A tryptophan on one of the target's helices stood out in a binding site otherwise built largely of smaller hydrophobic side chains and loop backbone. The target was a Cro/CI family transcriptional regulator from Enterobacteriaceae, and its partner was a helical minibinder of 79 residues. Nothing was measured in a laboratory: every structure and every effect described here was computed.

Target sequence: MNIAQHLAATLKTLRQQRGWSLSRLAEETGVSKAMLGQIERNESSPTVATLWKIATGLNVPFSAFIVRTPAPRPPRLIRSSRRWW

Starting binder: SNDEEKKKEIKKILRELLKDSYEKVAKEGGGRVDREYLKREFKALALYAKLEYDVDLPSEEEAEELFEELLEEVEKENQ

Modelled complex:
């Protein structure tokens, strides 16, 4: 699977996991609905700036769209030991 | 435009994206910055930017050298 195929599939998967329409994805990312649809259908490749907006709006690492096994985000320091029983 | 102009524009874009990533990671890590995480994200971004601008691939070593250079600039700006 090449980068373009992975990118398109990943975008669609991430949107569907959240139950979002393309319109909602456009609102969350600041990327037009038309462009997002083209990317999901592998009809257009986003610029690096567009991909950054998409990753930021979805709150995922941008590497998720480039490689199959993206680097895990570092754990948040403020949560892990809040409750001890 | 020529390859040198494309590389200059890529460097500018990567610098701004690295700055944004650094600030987000530092905030989430309570001031600690996972450099290996940032390096991996940077390499992925650099790879994609090369494909977008249709320039010769840098070696992995060249991408790491650029990462170190840009990270130093970003760290100085956040002091």
């Amino acid at each position: 699977m090449n980068i373009a195929q992975h990118l398109a599939a990943t975008l669609k998967t991430l949107r569907q996991q959240r139950g979002w329409s393309l319109s909602r994805l456009a609102e969350e990312t600041g990327v037009s609905k038309a462009m997002l649809g083209q990317i999901e259908r592998n009809e257009s490749s986003p610029t690096v700036a567009t991909l950054w907006k998409i990753a930021t709006g979805l709150n995922v690492p941008f590497s998720a769209f480039i490689v199959r096994t993206p680097a895990p985000r570092p754990p948040r320091l403020i949560r892990s030991s809040r409750r001890w029983w | 435009s020529n390859d040198e102009e494309k590389k200059k524009e890529i460097k500018k874009i990567l610098r701004e994206l690295l700055k944004d990533s650094y600030e987000k990671v530092a905030k989430e890590g309570g001031g600690r910055v996972d450099r290996e995480y940032l390096k991996r994200e940077f390499k992925a971004l650099a790879l994609y930017a090369k494909l977008e601008y249709d320039v010769d691939l840098p070696s992995e070593e060249e991408a790491e050298e650029l990462f170190e250079e840009l990270l130093e600039e970003v760290e100085k700006e956040n002091q």

In the starting model, the binder's first helix rested L17 on that tryptophan, target W52. Most other contacts came from its second helix, where Y48 lay among the target's I3, L7, P46, V48, L51 and I66 and hydrogen-bonded to the P46 backbone. Binder E41 hydrogen-bonded to the backbone of target F62 and S63 and to the S63 side chain. Each variant was made from the reference, meaning the best design up to that point, and compared with it. All mutations were in the binder.

Relative to the reference, G29F did not alter the predicted association with the target. The glycine, in the first helix, had made no steady contact. The phenylalanine lay against target P74, as did binder D34, but this added contact with the target's proline-rich tail brought no evident benefit, and the glycine stayed.

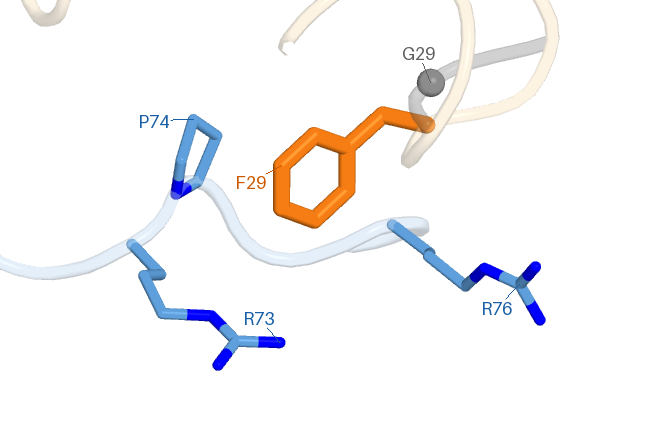
G29F near target R73, P74 and R76, with the old side chain in gray, the new one in orange and target residues in blue. Each close-up shows one of several predicted models, with close polar atoms joined by dashes; only those that persist from model to model count as bonds in the text.

The variant combining E41D, L45F, L47F and Y48H was predicted to bind far more weakly than the reference. No reliable placement on the target emerged. These second-helix mutations shortened the hydrogen-bonding glutamate, put a smaller, more polar ring in the tyrosine's hydrophobic pocket, and enlarged both L45, which had touched target W52 and F62, and the peripheral L47. Their effects could not be separated.

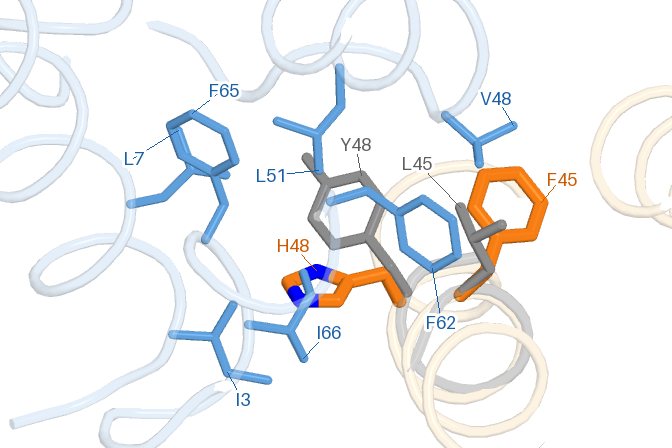
Y48H and L45F amid target I3, L7, V48, L51, F62 and I66.

With K24A, Y37H, Y48F and L51Y, the binder lost much of its computed affinity. Its position again became uncertain. Binder K24 had only grazed target N59, while Y37 had rested on the tail and L51 on target I3. Phenylalanine at 48 kept the ring but lacked the hydroxyl for bonding to the target's P46 backbone, a plausible cost that was not tested alone.

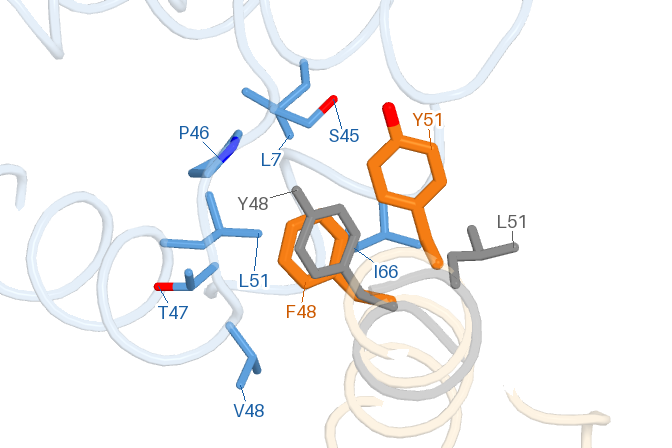
Y48F and L51Y with target L7, P46, V48, L51 and I66.

Relative to the reference, D20K greatly strengthened the predicted association. The first-helix aspartate had scarcely reached target W52, whereas the lysine lay against it. The binder also shifted, so that its L17 met target V48, its S21 hydrogen-bonded to W52 and its K24 reached T56. A lysine's long hydrocarbon stem and positive tip probably suited the electron-rich indole better than a short carboxylate did. This variant became the reference.

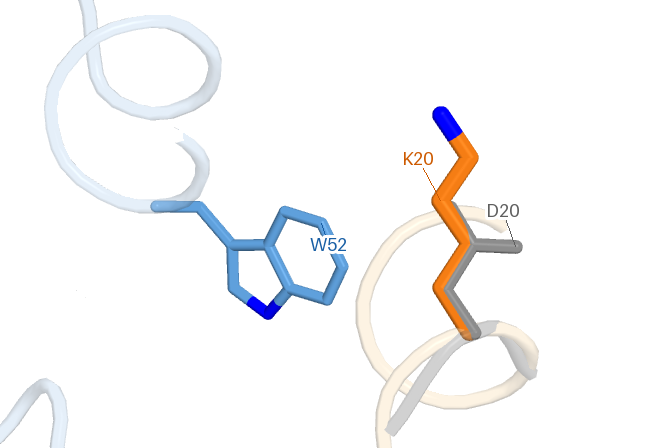
D20K beside target W52.

The L47Q variant and the reference were predicted to bind about equally. Leucine and glutamine both leaned on target I66 from the second helix, suggesting that this edge of the interface could accept a polar group. The leucine was retained.

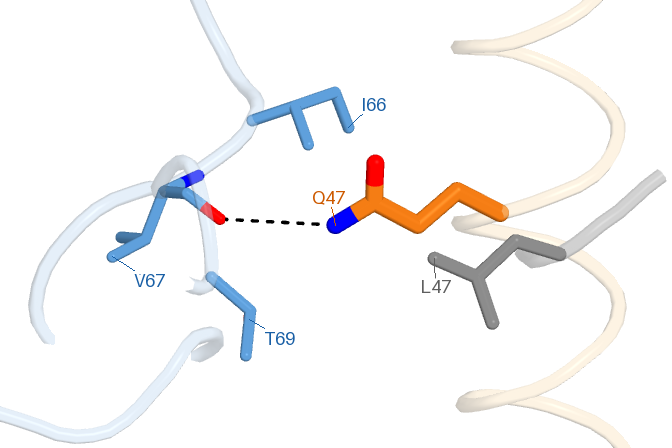
L47Q near target I66, V67 and T69.

The K24R variant lost affinity in the model. Like the lysine, the arginine rested on target T56 and hydrogen-bonded to N59, but binder Y37 lost its contact with target P61. The broader guanidinium may have disturbed the neighboring fit, although the contacts did not establish a cause. Lysine remained.

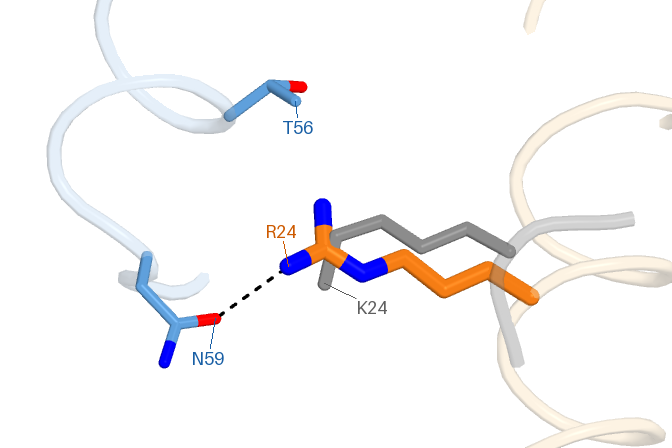
K24R with target T56 and N59.

Relative to the reference, A44I sharply weakened the predicted association. The alanine, in the second helix, had fitted against target F62, S63 and I66, and with isoleucine there was no dependable bound arrangement. The space apparently held a methyl group, while a larger, branched side chain would have pushed the helix away.

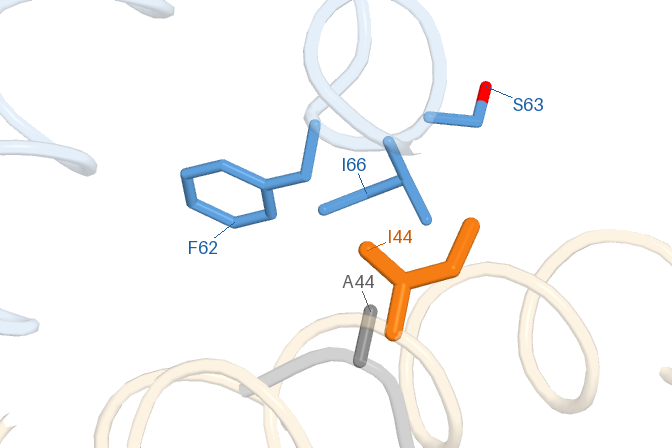
A44I facing target F62, S63 and I66.

For L17W, A49K, E61I and E62F together, predicted binding was far weaker than for the reference. The complex could not be modelled with confidence. Binder L17 had touched target V48 and W52, and binder A49 had also touched that valine, so the bulkier replacements may have crowded one patch. In the third helix, E61 had lacked a steady partner and E62 had rested on target W84. No single mutation could be blamed.

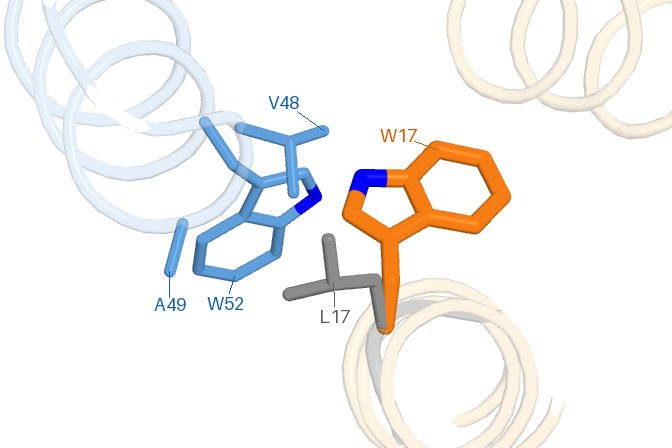
L17W beside target V48, A49 and W52.

The E41K variant suffered a large loss of computed affinity. It found no well-defined position on the target. The glutamate had lain against target P61 and F62 while bonding to F62 and S63, at the start of a target helix. Exposed backbone NH groups at such a site favor a carboxylate, and lysine, a positively charged donor, presumably could not take its place.

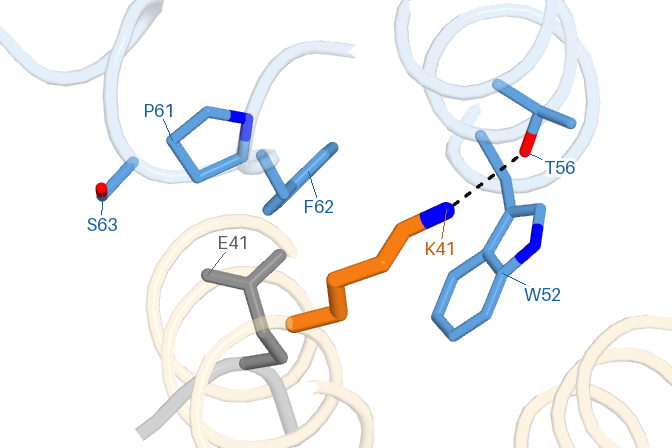
E41K near target P61, F62 and S63.

Relative to the reference, L45M strengthened the predicted association. Both side chains sat against target F62, and the only contact to change was a lost hydrogen bond from binder K7 to the backbone of target W84. The contacts thus left the gain unexplained, though an unbranched, flexible methionine may have conformed better to the aromatic ring. The mutation was carried forward.

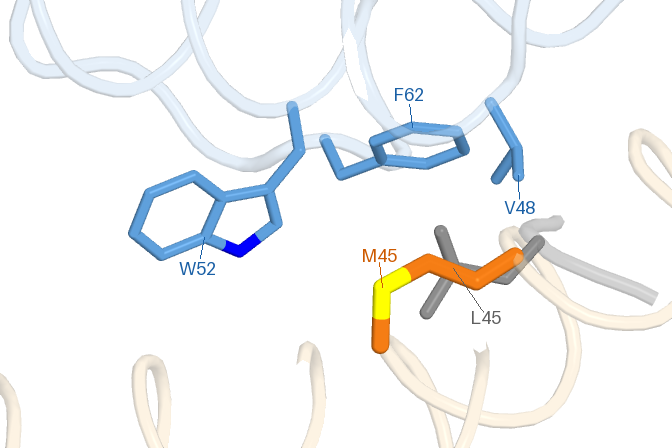
L45M among target V48, W52 and F62.

The V55L variant matched the reference in predicted binding. Neither residue, in the loop after the second helix, made steady contact with the target, and the reference was unchanged.

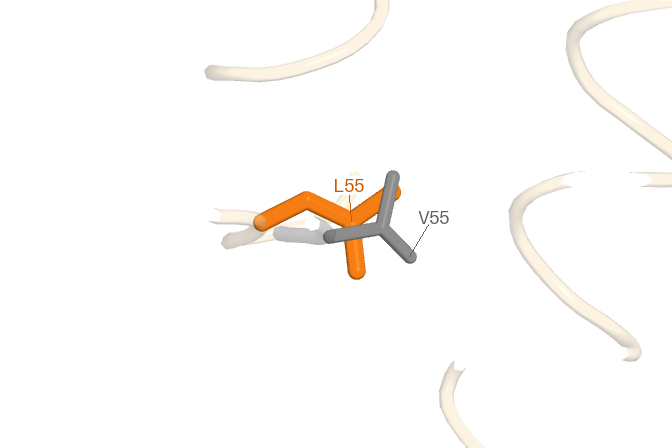
V55L, with no target residue close enough to draw.

The E5R variant kept its computed affinity. This charge reversal early in the first helix had no regular target partner before or after, and it was not adopted.

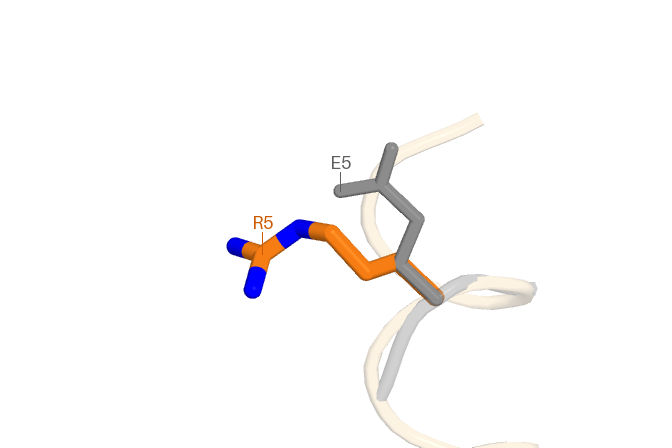
E5R, with no target residue nearby.

Relative to the reference, L51I left the predicted association about the same. The binder's leucine had rested on target I3, which the isoleucine only brushed. Close packing at this end of the second helix seemed to matter little, and leucine stayed.

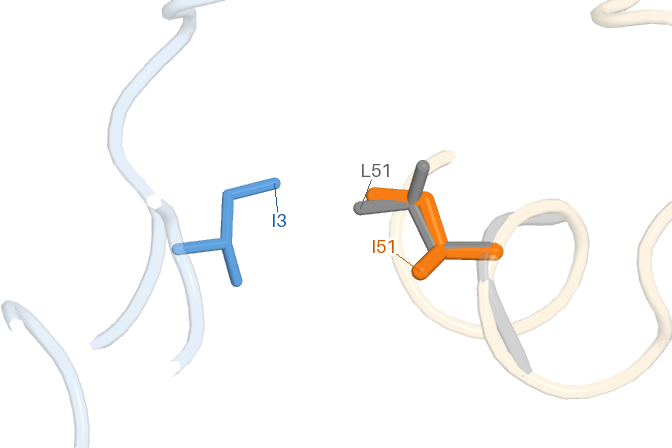
L51I next to target I3.

The variant bearing E41D, K43H, A44I and L47M was predicted to bind much more weakly than the reference. Its placement was unresolved. A44I had already been damaging alone and could have sufficed, while the shorter aspartate may have failed to reach the backbone of target F62 and S63. Binder K43 had had no steady contact, and L47 had rested on target W84.

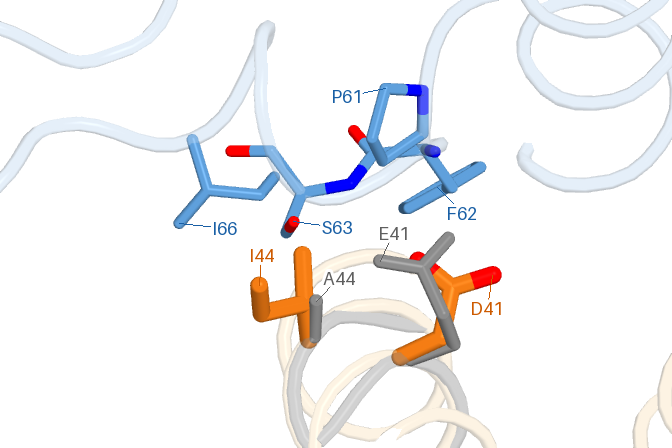
E41D and A44I with target P61, F62, S63 and I66.

The K43L variant retained its modelled affinity. Neither lysine nor leucine engaged the target steadily from this second-helix position. Binder M45 picked up a contact with target V48, to no apparent advantage, and the lysine was kept.

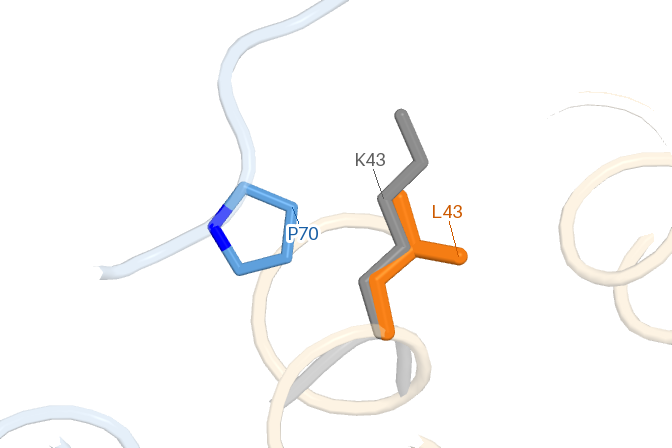
K43L near target P70.

Relative to the reference, K24F, E28D, E41F and L47W together severely weakened the predicted association. No convincing complex formed in the model. The phenylalanines removed the side chains that had hydrogen-bonded to target N59, F62 and S63, a likely but unisolated cause. Binder E28 had only skimmed target N59, and the tryptophan added bulk where L47 had met target W84.

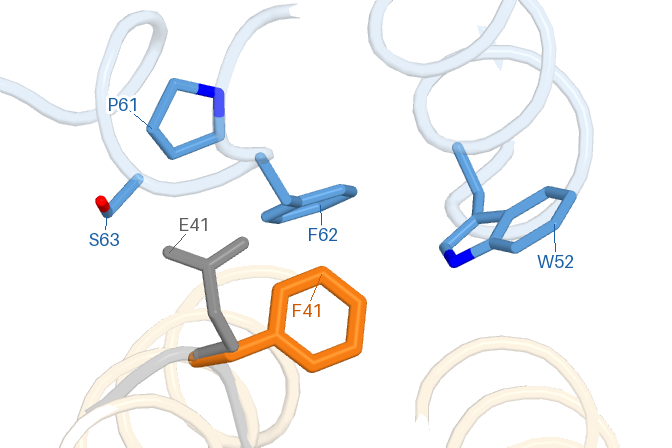
E41F near target W52, P61, F62 and S63.

The N2E variant and the reference were expected to bind alike. At the binder's amino terminus, neither residue held a contact with the target, and the asparagine remained.

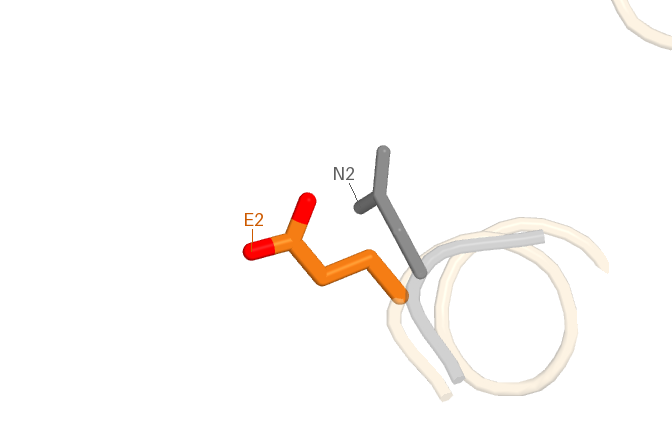
N2E, with no target residue in range to be drawn.

With S21T, V55L, L66T and E72V, the binder gained predicted affinity. Only position 21 touched the target steadily, and threonine preserved the serine's hydrogen bond to target W52. Its extra methyl may have steadied that bond, but the contacts revealed no cause. V55L had been neutral alone, and the third-helix mutations L66T and E72V were never tested separately. All four entered the reference.

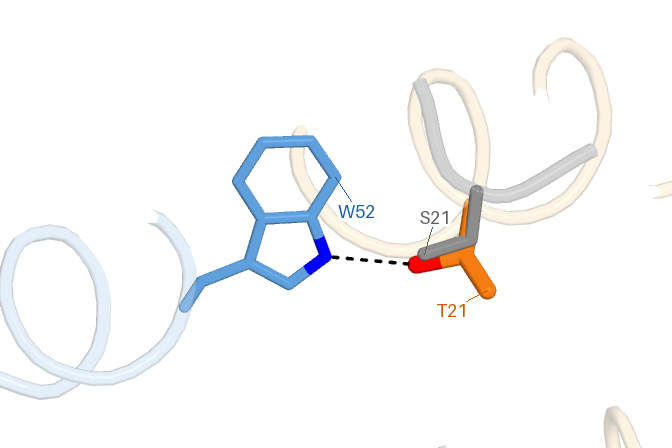
S21T beside target W52.

Relative to the reference, L17F, A44V, A49E and E52R greatly weakened the predicted association. The binder still docked, in a shifted position, and the new residues at 17, 44 and 49 kept their partners. Binder R52 bonded to the backbone of target P46, where E52 had bonded to that of V48. Binder Y48 lost its packing on target L7 and P46, and E41 its packing on F62. Meanwhile, binder I13 reached target V48, and target R73 formed a salt bridge with binder E28 but came close to the like-charged K24. Added bulk, perhaps including the valine at 44, may have displaced the second helix, although no mutation was isolated.

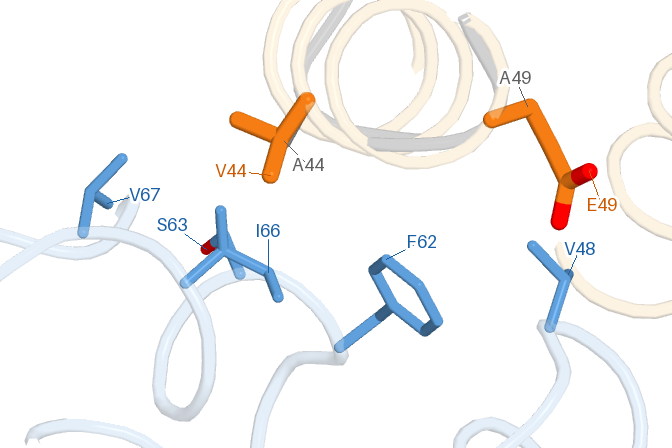
A44V and A49E with target V48, F62, S63 and I66.

The best design therefore carried D20K, S21T, L45M, V55L, L66T and E72V. It was predicted to bind far more strongly than the starting binder, through a confidently modelled interface.

Final binder: SNDEEKKKEIKKILRELLKKTYEKVAKEGGGRVDREYLKREFKAMALYAKLEYDLDLPSEEEAEETFEELLVEVEKENQ

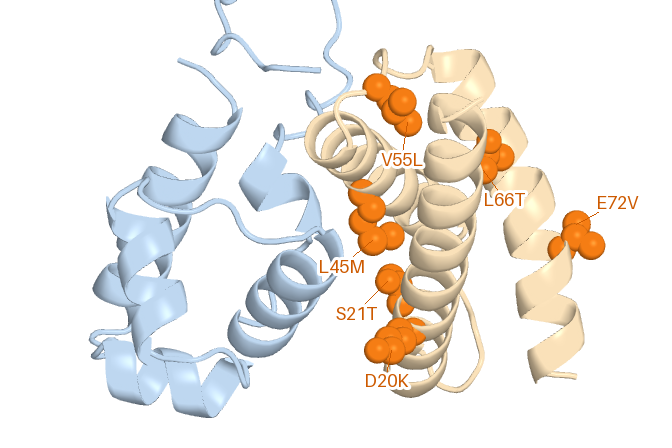
The final complex, with the target in pale blue, the binder in pale orange and side chains that differ from the start as orange spheres.

The predictions favored a binder that surrounded target W52 from its first helix, with leucine at 17, lysine rather than aspartate at 20 and a small hydroxyl-bearing residue at 21. Lysine suited position 24, beside target T56 and N59, better than arginine. On the second helix, they favored glutamate at 41 for the backbone of target F62 and S63, a small alanine at 44 and a flexible methionine at 45 against F62. The best design also kept Y48 in the hydrophobic pocket and E52 bonded to the target's V48 backbone, though neither was changed alone. Positions 43, 47 and 51 tolerated some substitution, and single mutations away from the interface offered nothing. The clearest things to avoid were a positive charge at 41 and bulk at 44, with more tentative warnings against replacing Y48 or enlarging the binder's L17 and A49.